# Fitting a nanobody to a DUF3168 protein from Hoeflea

The surface covered by this nanobody combined a helical patch, where an arginine sat beside small and nonpolar side chains, with neighbouring loops and short pieces of strand. It belonged to a DUF3168 domain-containing protein from Hoeflea sp., and the sequence used may represent just one domain. All structures and binding effects described here were computed, and none was measured in an experiment.

Target sequence: MEALPIVRTILLAAAGVTAKRTGGVHLNVATQGDALPNVVLMSVGGGEGLSHEGADGLLHDRVRIWARARTAKEADQLGIAIDKALHGYSGIVSGATVQLVEKVLTTSDHDDKAEVQRSIIDVRIHWRRAP

Starting nanobody (VHH, 117 residues): QVQLQESGGGLVQPGGSLRLSCAASGFTSSIDSVRWYRQAPGEEREFVAFILWSGAFTNYADSVKGRFTISRDNGKNTLYLQMNSLKPEDTAVYFCVAYDYNNRESWGQGTQVTVSS

The two are predicted to dock like this:
Amino acid sequence: MEALPIVRTILLAAAGVTAKRTGGVHLNVATQGDALPNVVLMSVGGGEGLSHEGADGLLHDRVRIWARARTAKEADQLGIAIDKALHGYSGIVSGATVQLVEKVLTTSDHDDKAEVQRSIIDVRIHWRRAP
Amino acid sequence: QVQLQESGGGLVQPGGSLRLSCAASGFTSSIDSVRWYRQAPGEEREFVAFILWSGAFTNYADSVKGRFTISRDNGKNTLYLQMNSLKPEDTAVYFCVAYDYNNRESWGQGTQVTVSS
């Protein structure tokens, strides 16, 4: 939940991602008719489906990123840019401290109904709320 | 629907400072983020700085980190690019670009910055 805006901000700020998309970076669902290529972010539940906070306030979340495009090549190129922007990332984002973002999964598919190619990247984000 | 107007460019000596302004008007409630780009003669346009319209996050190209600061006054529709320790390689036309939630772009006309002894 709170991790999605953080990941969105990182992707919005990444010049390499901006260069490979025409549409927006959306939470949960793309606006109907949004231009391709675009990006959709979702939370992926852990074992309990919730973020876990340790004694020192460190949170752990899994986020799925869909790089959506008309062609597999475009989806792949956008997915590579997303991976480069996120894997190994650390920094302060809107007051929150991102300790590390790590890639956990990469795959691809085709949405027959929407005729959209997708590159799918899951990351795990380790972070602390703003003080 | 959003109009942008840059100002504050000019001629400055190496090591000097300059503050660019980007005044937004029109349907400014649609703005999600703003970037500064620059383009030198014979070069491709390059990213300089990023700000969420809320002001809550900023980011910079490596070439300007520590020297340039992007900011926005709270509740105001003007952004600034403070440029310190200017170098000849910072010579370019500087553009501000507003993006809405669906990534639609509104460009300013640009302002020239020249750093020369």

Residues are numbered sequentially along each chain, with no antibody numbering scheme.

In the starting model, binder D32 in CDR1 formed a salt bridge with target R8, while binder R35 hydrogen-bonded to target T18 and the backbone of L12. From CDR2, F50 and F57 covered target T9, L12, A13 and V93 between them. From CDR3, Y101 lay against target R8 and H26, while N102 and N103 reached the loops carrying target R21, T22 and T31.

A script chose the substitutions. Each variant was built on the best design so far, called the parent, and compared with it.

## D32E

The predicted consequence of D32E for complex formation was a large loss. In the parent, this CDR1 aspartate paired with R8 on a target helix, but the glutamate variant could not be placed on the target with confidence. Glutamate keeps the negative charge and adds one methylene, so the salt bridge may have depended on reach as well as charge. The starting design remained the parent.

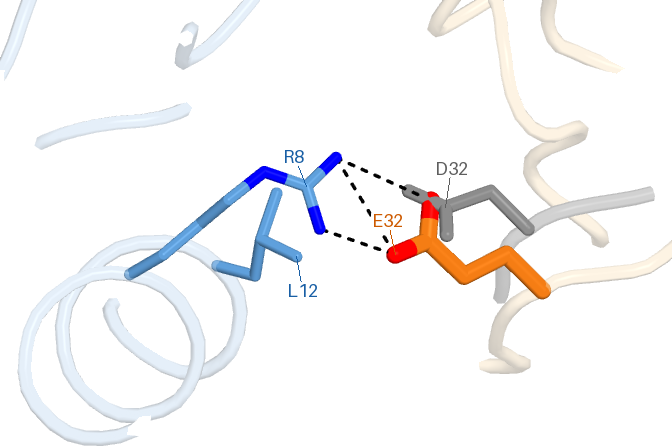
D32E near target R8 and L12, with the old side chain in gray, the new one in orange and target residues in blue. Dashes in these pictures mark polar contacts in a single prediction; the description keeps to bonds found in a majority of the models.

## A56G

Here A56G raised predicted binding. The CDR2 alanine had only grazed S94 in a target loop, whereas the glycine formed a hydrogen bond with it, backbone to backbone. Glycine has no side chain and can adopt conformations that are costly for other residues, which probably let the two main chains meet. A56G was carried forward in the new parent.

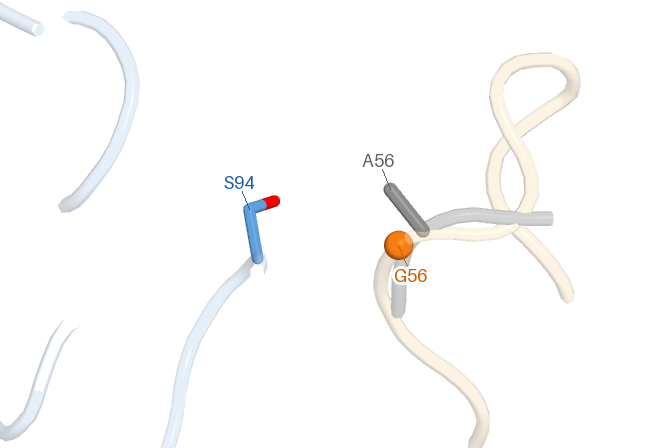
A56G beside target S94.

## D32E again

With D32E, now on the G56 background, the binder was predicted to grip the target far worse. The parent's aspartate still bridged to target R8, and lengthening it again left no reliable model of the complex. The extra hydrogen bond in CDR2 apparently did not make room for a longer acid in CDR1, and D32 stayed.

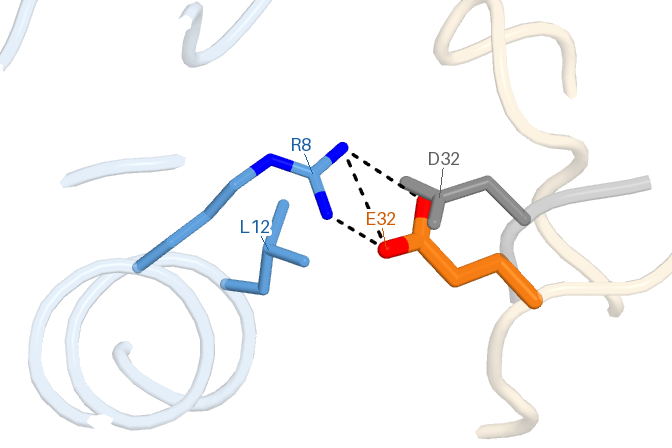
D32E in the G56 background, with target R8 and L12.

## N102D

In the calculations, N102D appeared to compromise binding severely. The CDR3 asparagine had hydrogen-bonded to target T31 and rested against both T31 and D34. Aspartate preserved the interactions with T31, but put a negative charge close to target D34. Since the two side chains are nearly identical in shape, repulsion between the acids is the likely explanation. The parent kept N102.

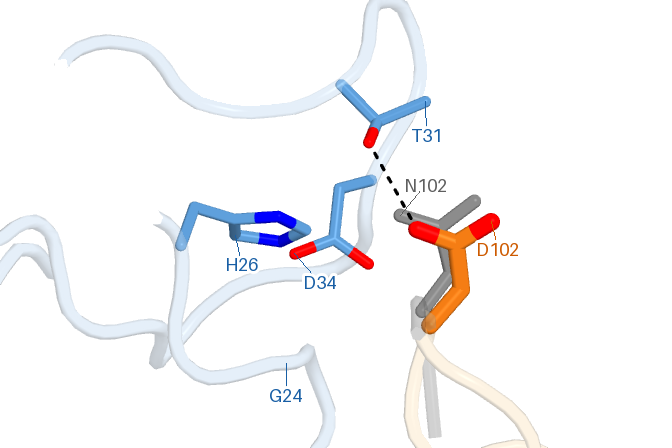
N102D among target G24, H26, T31 and D34.

## L52N

For L52N, the computed effect on complex formation was a heavy loss. This CDR2 leucine had sat against T9 on the target's helical patch, and with asparagine the binding arrangement became uncertain. Threonine offers a methyl group as well as a hydroxyl, so a nonpolar partner can suit it well. An amide of similar size may have been unable to replace that contact, and L52 was retained.

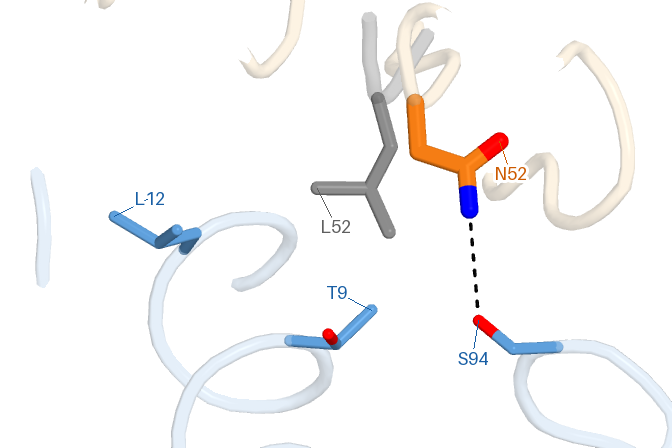
L52N with target T9, L12 and S94.

## F50E

F50E sharply lowered predicted binding. In the parent, the CDR2 phenylalanine covered the helical target residues L12 and A13, while the variant yielded no trustworthy complex. Neither of those side chains can compensate a charge, so a carboxylate there would probably give up water and get little in return. The substitution was discarded.

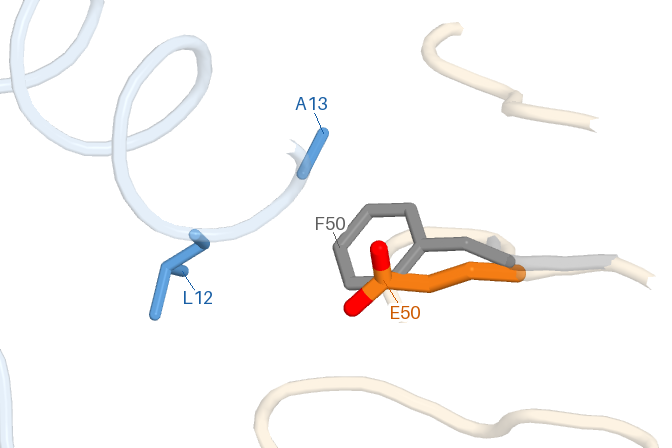
F50E overlaid on the parent's pose, with target L12 and A13.

## F50V

With valine at position 50, the modelled grip on the target was also much weaker. F50V kept the position nonpolar, yet the ring's contact with target L12 and A13 gave way to an unresolved binding mode. Valine is short and branches near the backbone, so it may not span the same distance. Together with F50E, this suggested that size mattered alongside hydrophobicity, and F50 stayed.

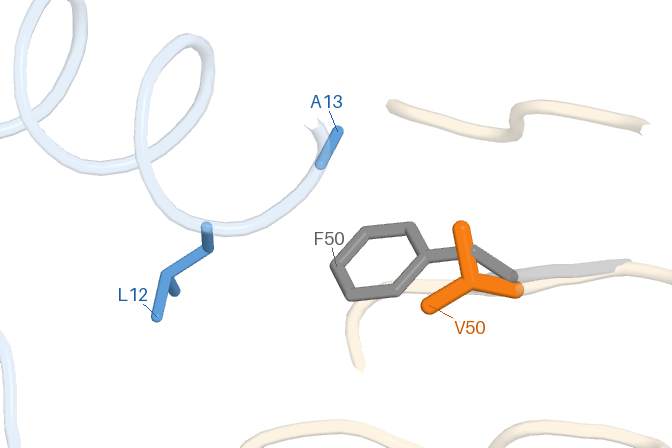
F50V placed in the parent's pose beside target L12 and A13.

## D32N

According to the models, D32N badly impaired binding. Asparagine has almost the shape of aspartate, but without a charge it cannot reproduce the salt bridge to target R8, and no dependable pose emerged. Where D32E had kept the charge and changed the length, this variant did the reverse. The pair of results implied that both properties counted, and the parent was unchanged.

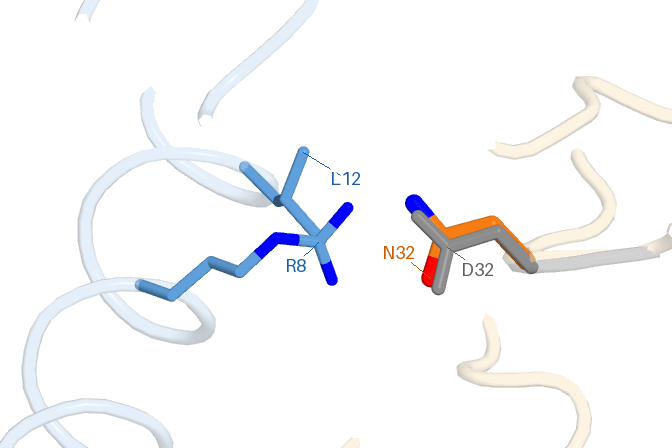
D32N superimposed on the parent's pose, near target R8 and L12.

## D32Q

The predicted result of D32Q was a steep loss in complex formation. Glutamine replaced the partner of target R8 with a side chain that was both longer and neutral, and the variant had no well-defined position on the target. An amide can accept a hydrogen bond from arginine, but that was apparently no substitute for a short ion pair. D32 was kept.

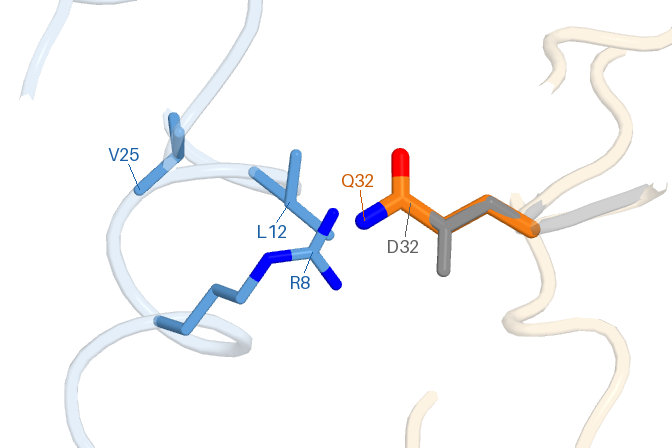
D32Q set into the parent's pose, with target R8, L12 and V25.

## F57W

Here F57W greatly reduced predicted binding. The CDR2 phenylalanine had nestled against target T9 and A13 in the helical patch and V93 on a strand. With tryptophan, the complex could not be modelled convincingly. Aromatic character was preserved, so the larger indole may simply have been a poor fit between helix and strand. The parent retained F57.

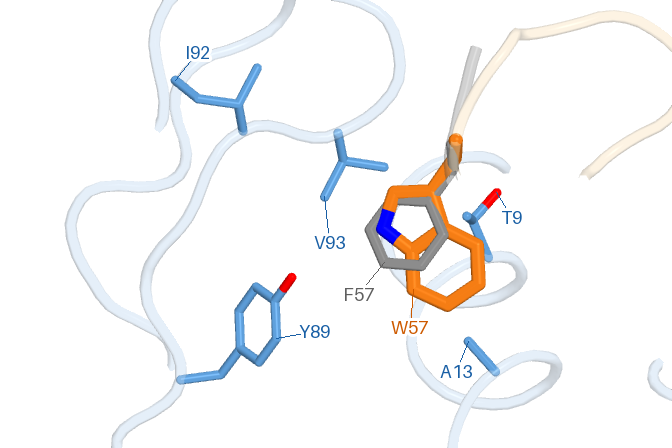
F57W overlaid on the parent's pose, among target T9, A13, Y89, I92 and V93.

## Y101F

With Y101F, the binder was expected to hold the target about as well as the parent did. The CDR3 tyrosine had leaned on target R8, whereas phenylalanine only brushed R8, G24 and H26. Next door, binder N102 gained a hydrogen bond to target D34. The looser ring contact and the new bond may have offset each other, and the hydroxyl did not seem essential. Without a clear gain, Y101 stayed.

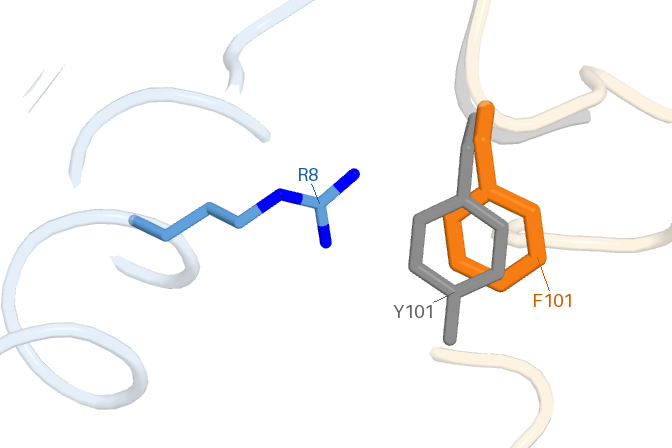
Y101F beside target R8.

## R35Q

In the predictions, R35Q appeared to weaken binding substantially. The parent's CDR1 arginine donated a hydrogen bond to the backbone of target L12, although it also sat close to the like charge of target R21. Glutamine removed that charge conflict, but lost the bond and made only glancing contact with L12. The long reach of arginine was probably worth more than any repulsion it brought, and R35 was retained.

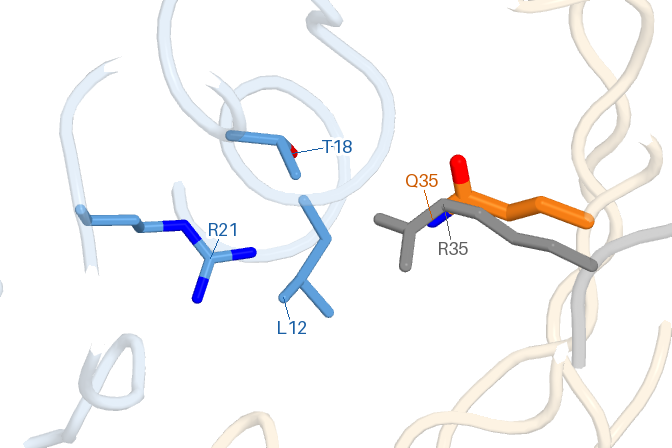
R35Q with target L12, T18 and R21.

## F50R

For complex formation, F50R meant a large predicted loss. Arginine took the place of the ring lying over target L12 and A13, and no credible bound arrangement was found. It has ample length, but ends in a charged group poorly suited to those side chains. With an acid, a base and a small hydrophobe all faring badly, the patch seemed to need a broad nonpolar face. F50 remained.

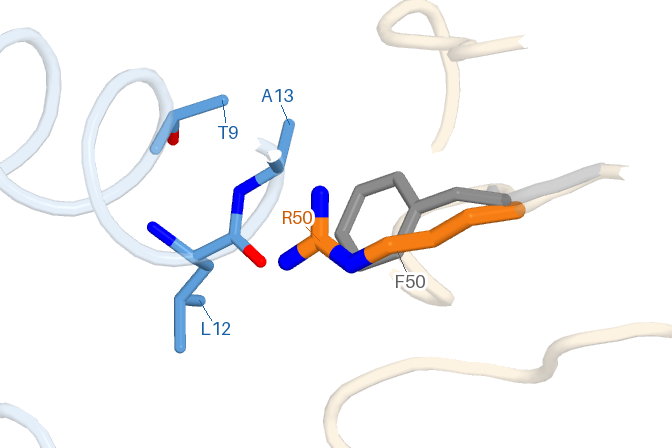
F50R placed in the parent's pose, with target T9, L12 and A13.

## D32F

D32F cut predicted binding drastically. The acid paired with target R8 became a bulky ring, and the variant's placement on the target was again unreliable. Aromatic rings can stack against arginine, but there was no sign that this could stand in for the salt bridge. Every replacement tried here had given up the short reach, the negative charge or both, and D32 stayed.

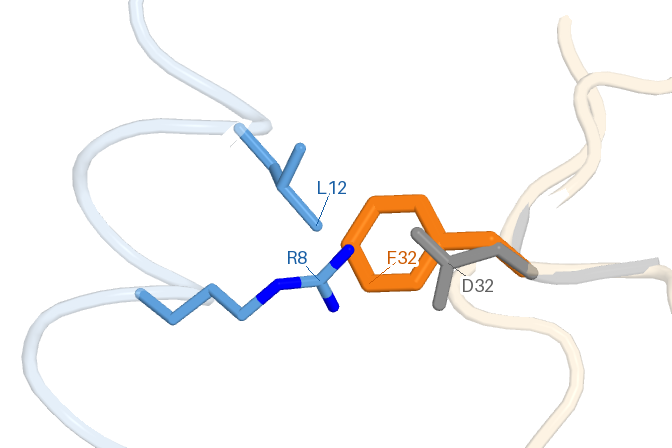
D32F superimposed on the parent's pose, near target R8 and L12.

## N103D

With N103D, the computed hold on the target was far poorer. The CDR3 asparagine had hydrogen-bonded to the backbone of target T22 and lain against T22 and G23, while the aspartate variant produced no dependable complex. An acid might have looked attractive so near target R21, and the contacts do not settle why it fared badly. One possibility is that the loop needed the amide as a hydrogen bond donor. N103 was kept.

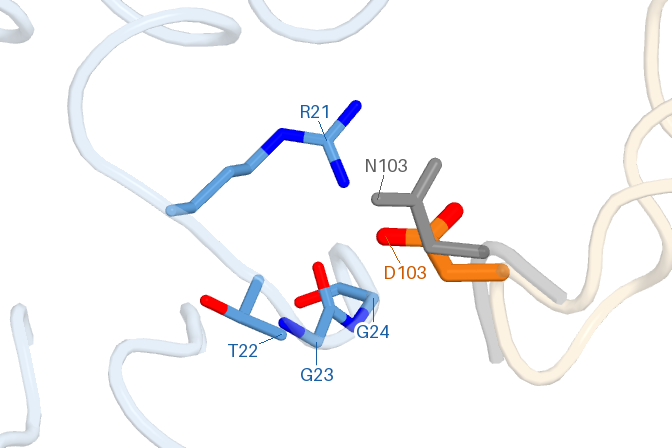
N103D overlaid on the parent's pose, alongside target R21, T22, G23 and G24.

## S33Y

In the models, S33Y appeared to boost binding. The CDR1 serine had made no consistent contact with the target, whereas tyrosine lay against target L12 and hydrogen-bonded to R21. Binder R35 also came to rest against target T18 and was no longer close to the charge of R21. Tyrosine probably suited this spot because it offers a nonpolar ring and a polar tip, though the change around R35 may have helped too. S33Y was carried forward.

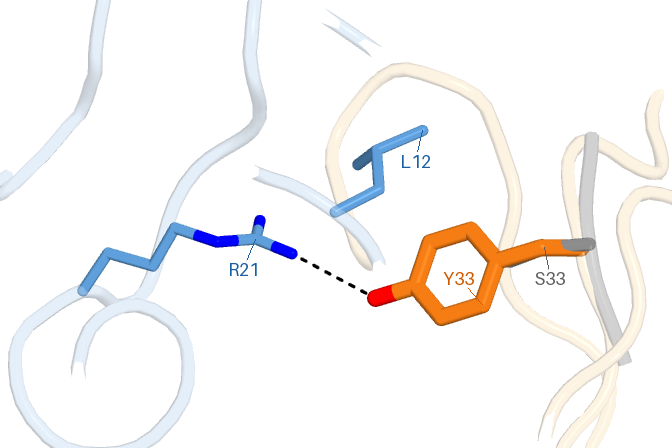
S33Y with target L12 and R21.

## The resulting design

The best design overall combined A56G and S33Y. It was predicted to bind far better than the starting nanobody, and its interface was modelled with confidence.

Final sequence: QVQLQESGGGLVQPGGSLRLSCAASGFTSSIDYVRWYRQAPGEEREFVAFILWSGGFTNYADSVKGRFTISRDNGKNTLYLQMNSLKPEDTAVYFCVAYDYNNRESWGQGTQVTVSS

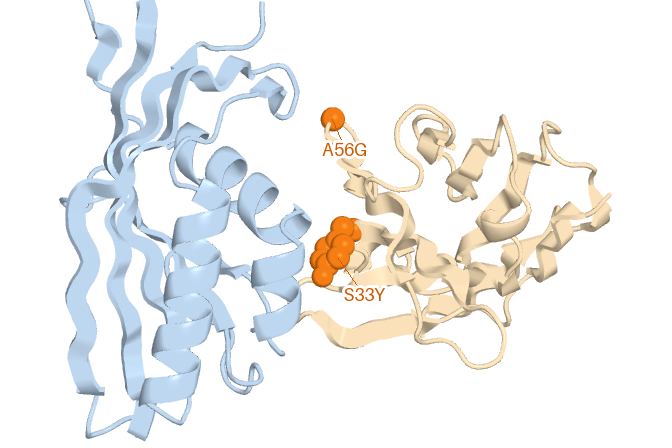
The whole final complex, with the target in pale blue, the binder in pale orange and the side chains that differ from the start as orange spheres.

## What this target wants from a binder

On the helical patch, the predictions favored a short acid at binder position 32 to pair with target R8, surrounded by well-fitted nonpolar contacts. That meant F50 over target L12 and A13, L52 against T9, and F57 across T9, A13 and V93. Tyrosine and phenylalanine fared similarly at binder position 101, beside target R8.

Around that patch, the models favored specific hydrogen bonds. Binder Y33 linked target L12 to R21, R35 reached target T18 and the L12 backbone, and G56 met the backbone of target S94. In CDR3, neutral amides suited the target loops, with N102 at T31 and N103 at R21 and T22. Binder N59 also bonded to the backbone of target A13, but was never varied.

The predictions argued against lengthening or neutralizing binder D32, shrinking or charging F50, making L52 polar, enlarging F57, trading R35 for glutamine, and placing acids at 102 or 103. Both predicted gains came where a small residue had been contributing little, which makes such positions at the interface a reasonable place to look first.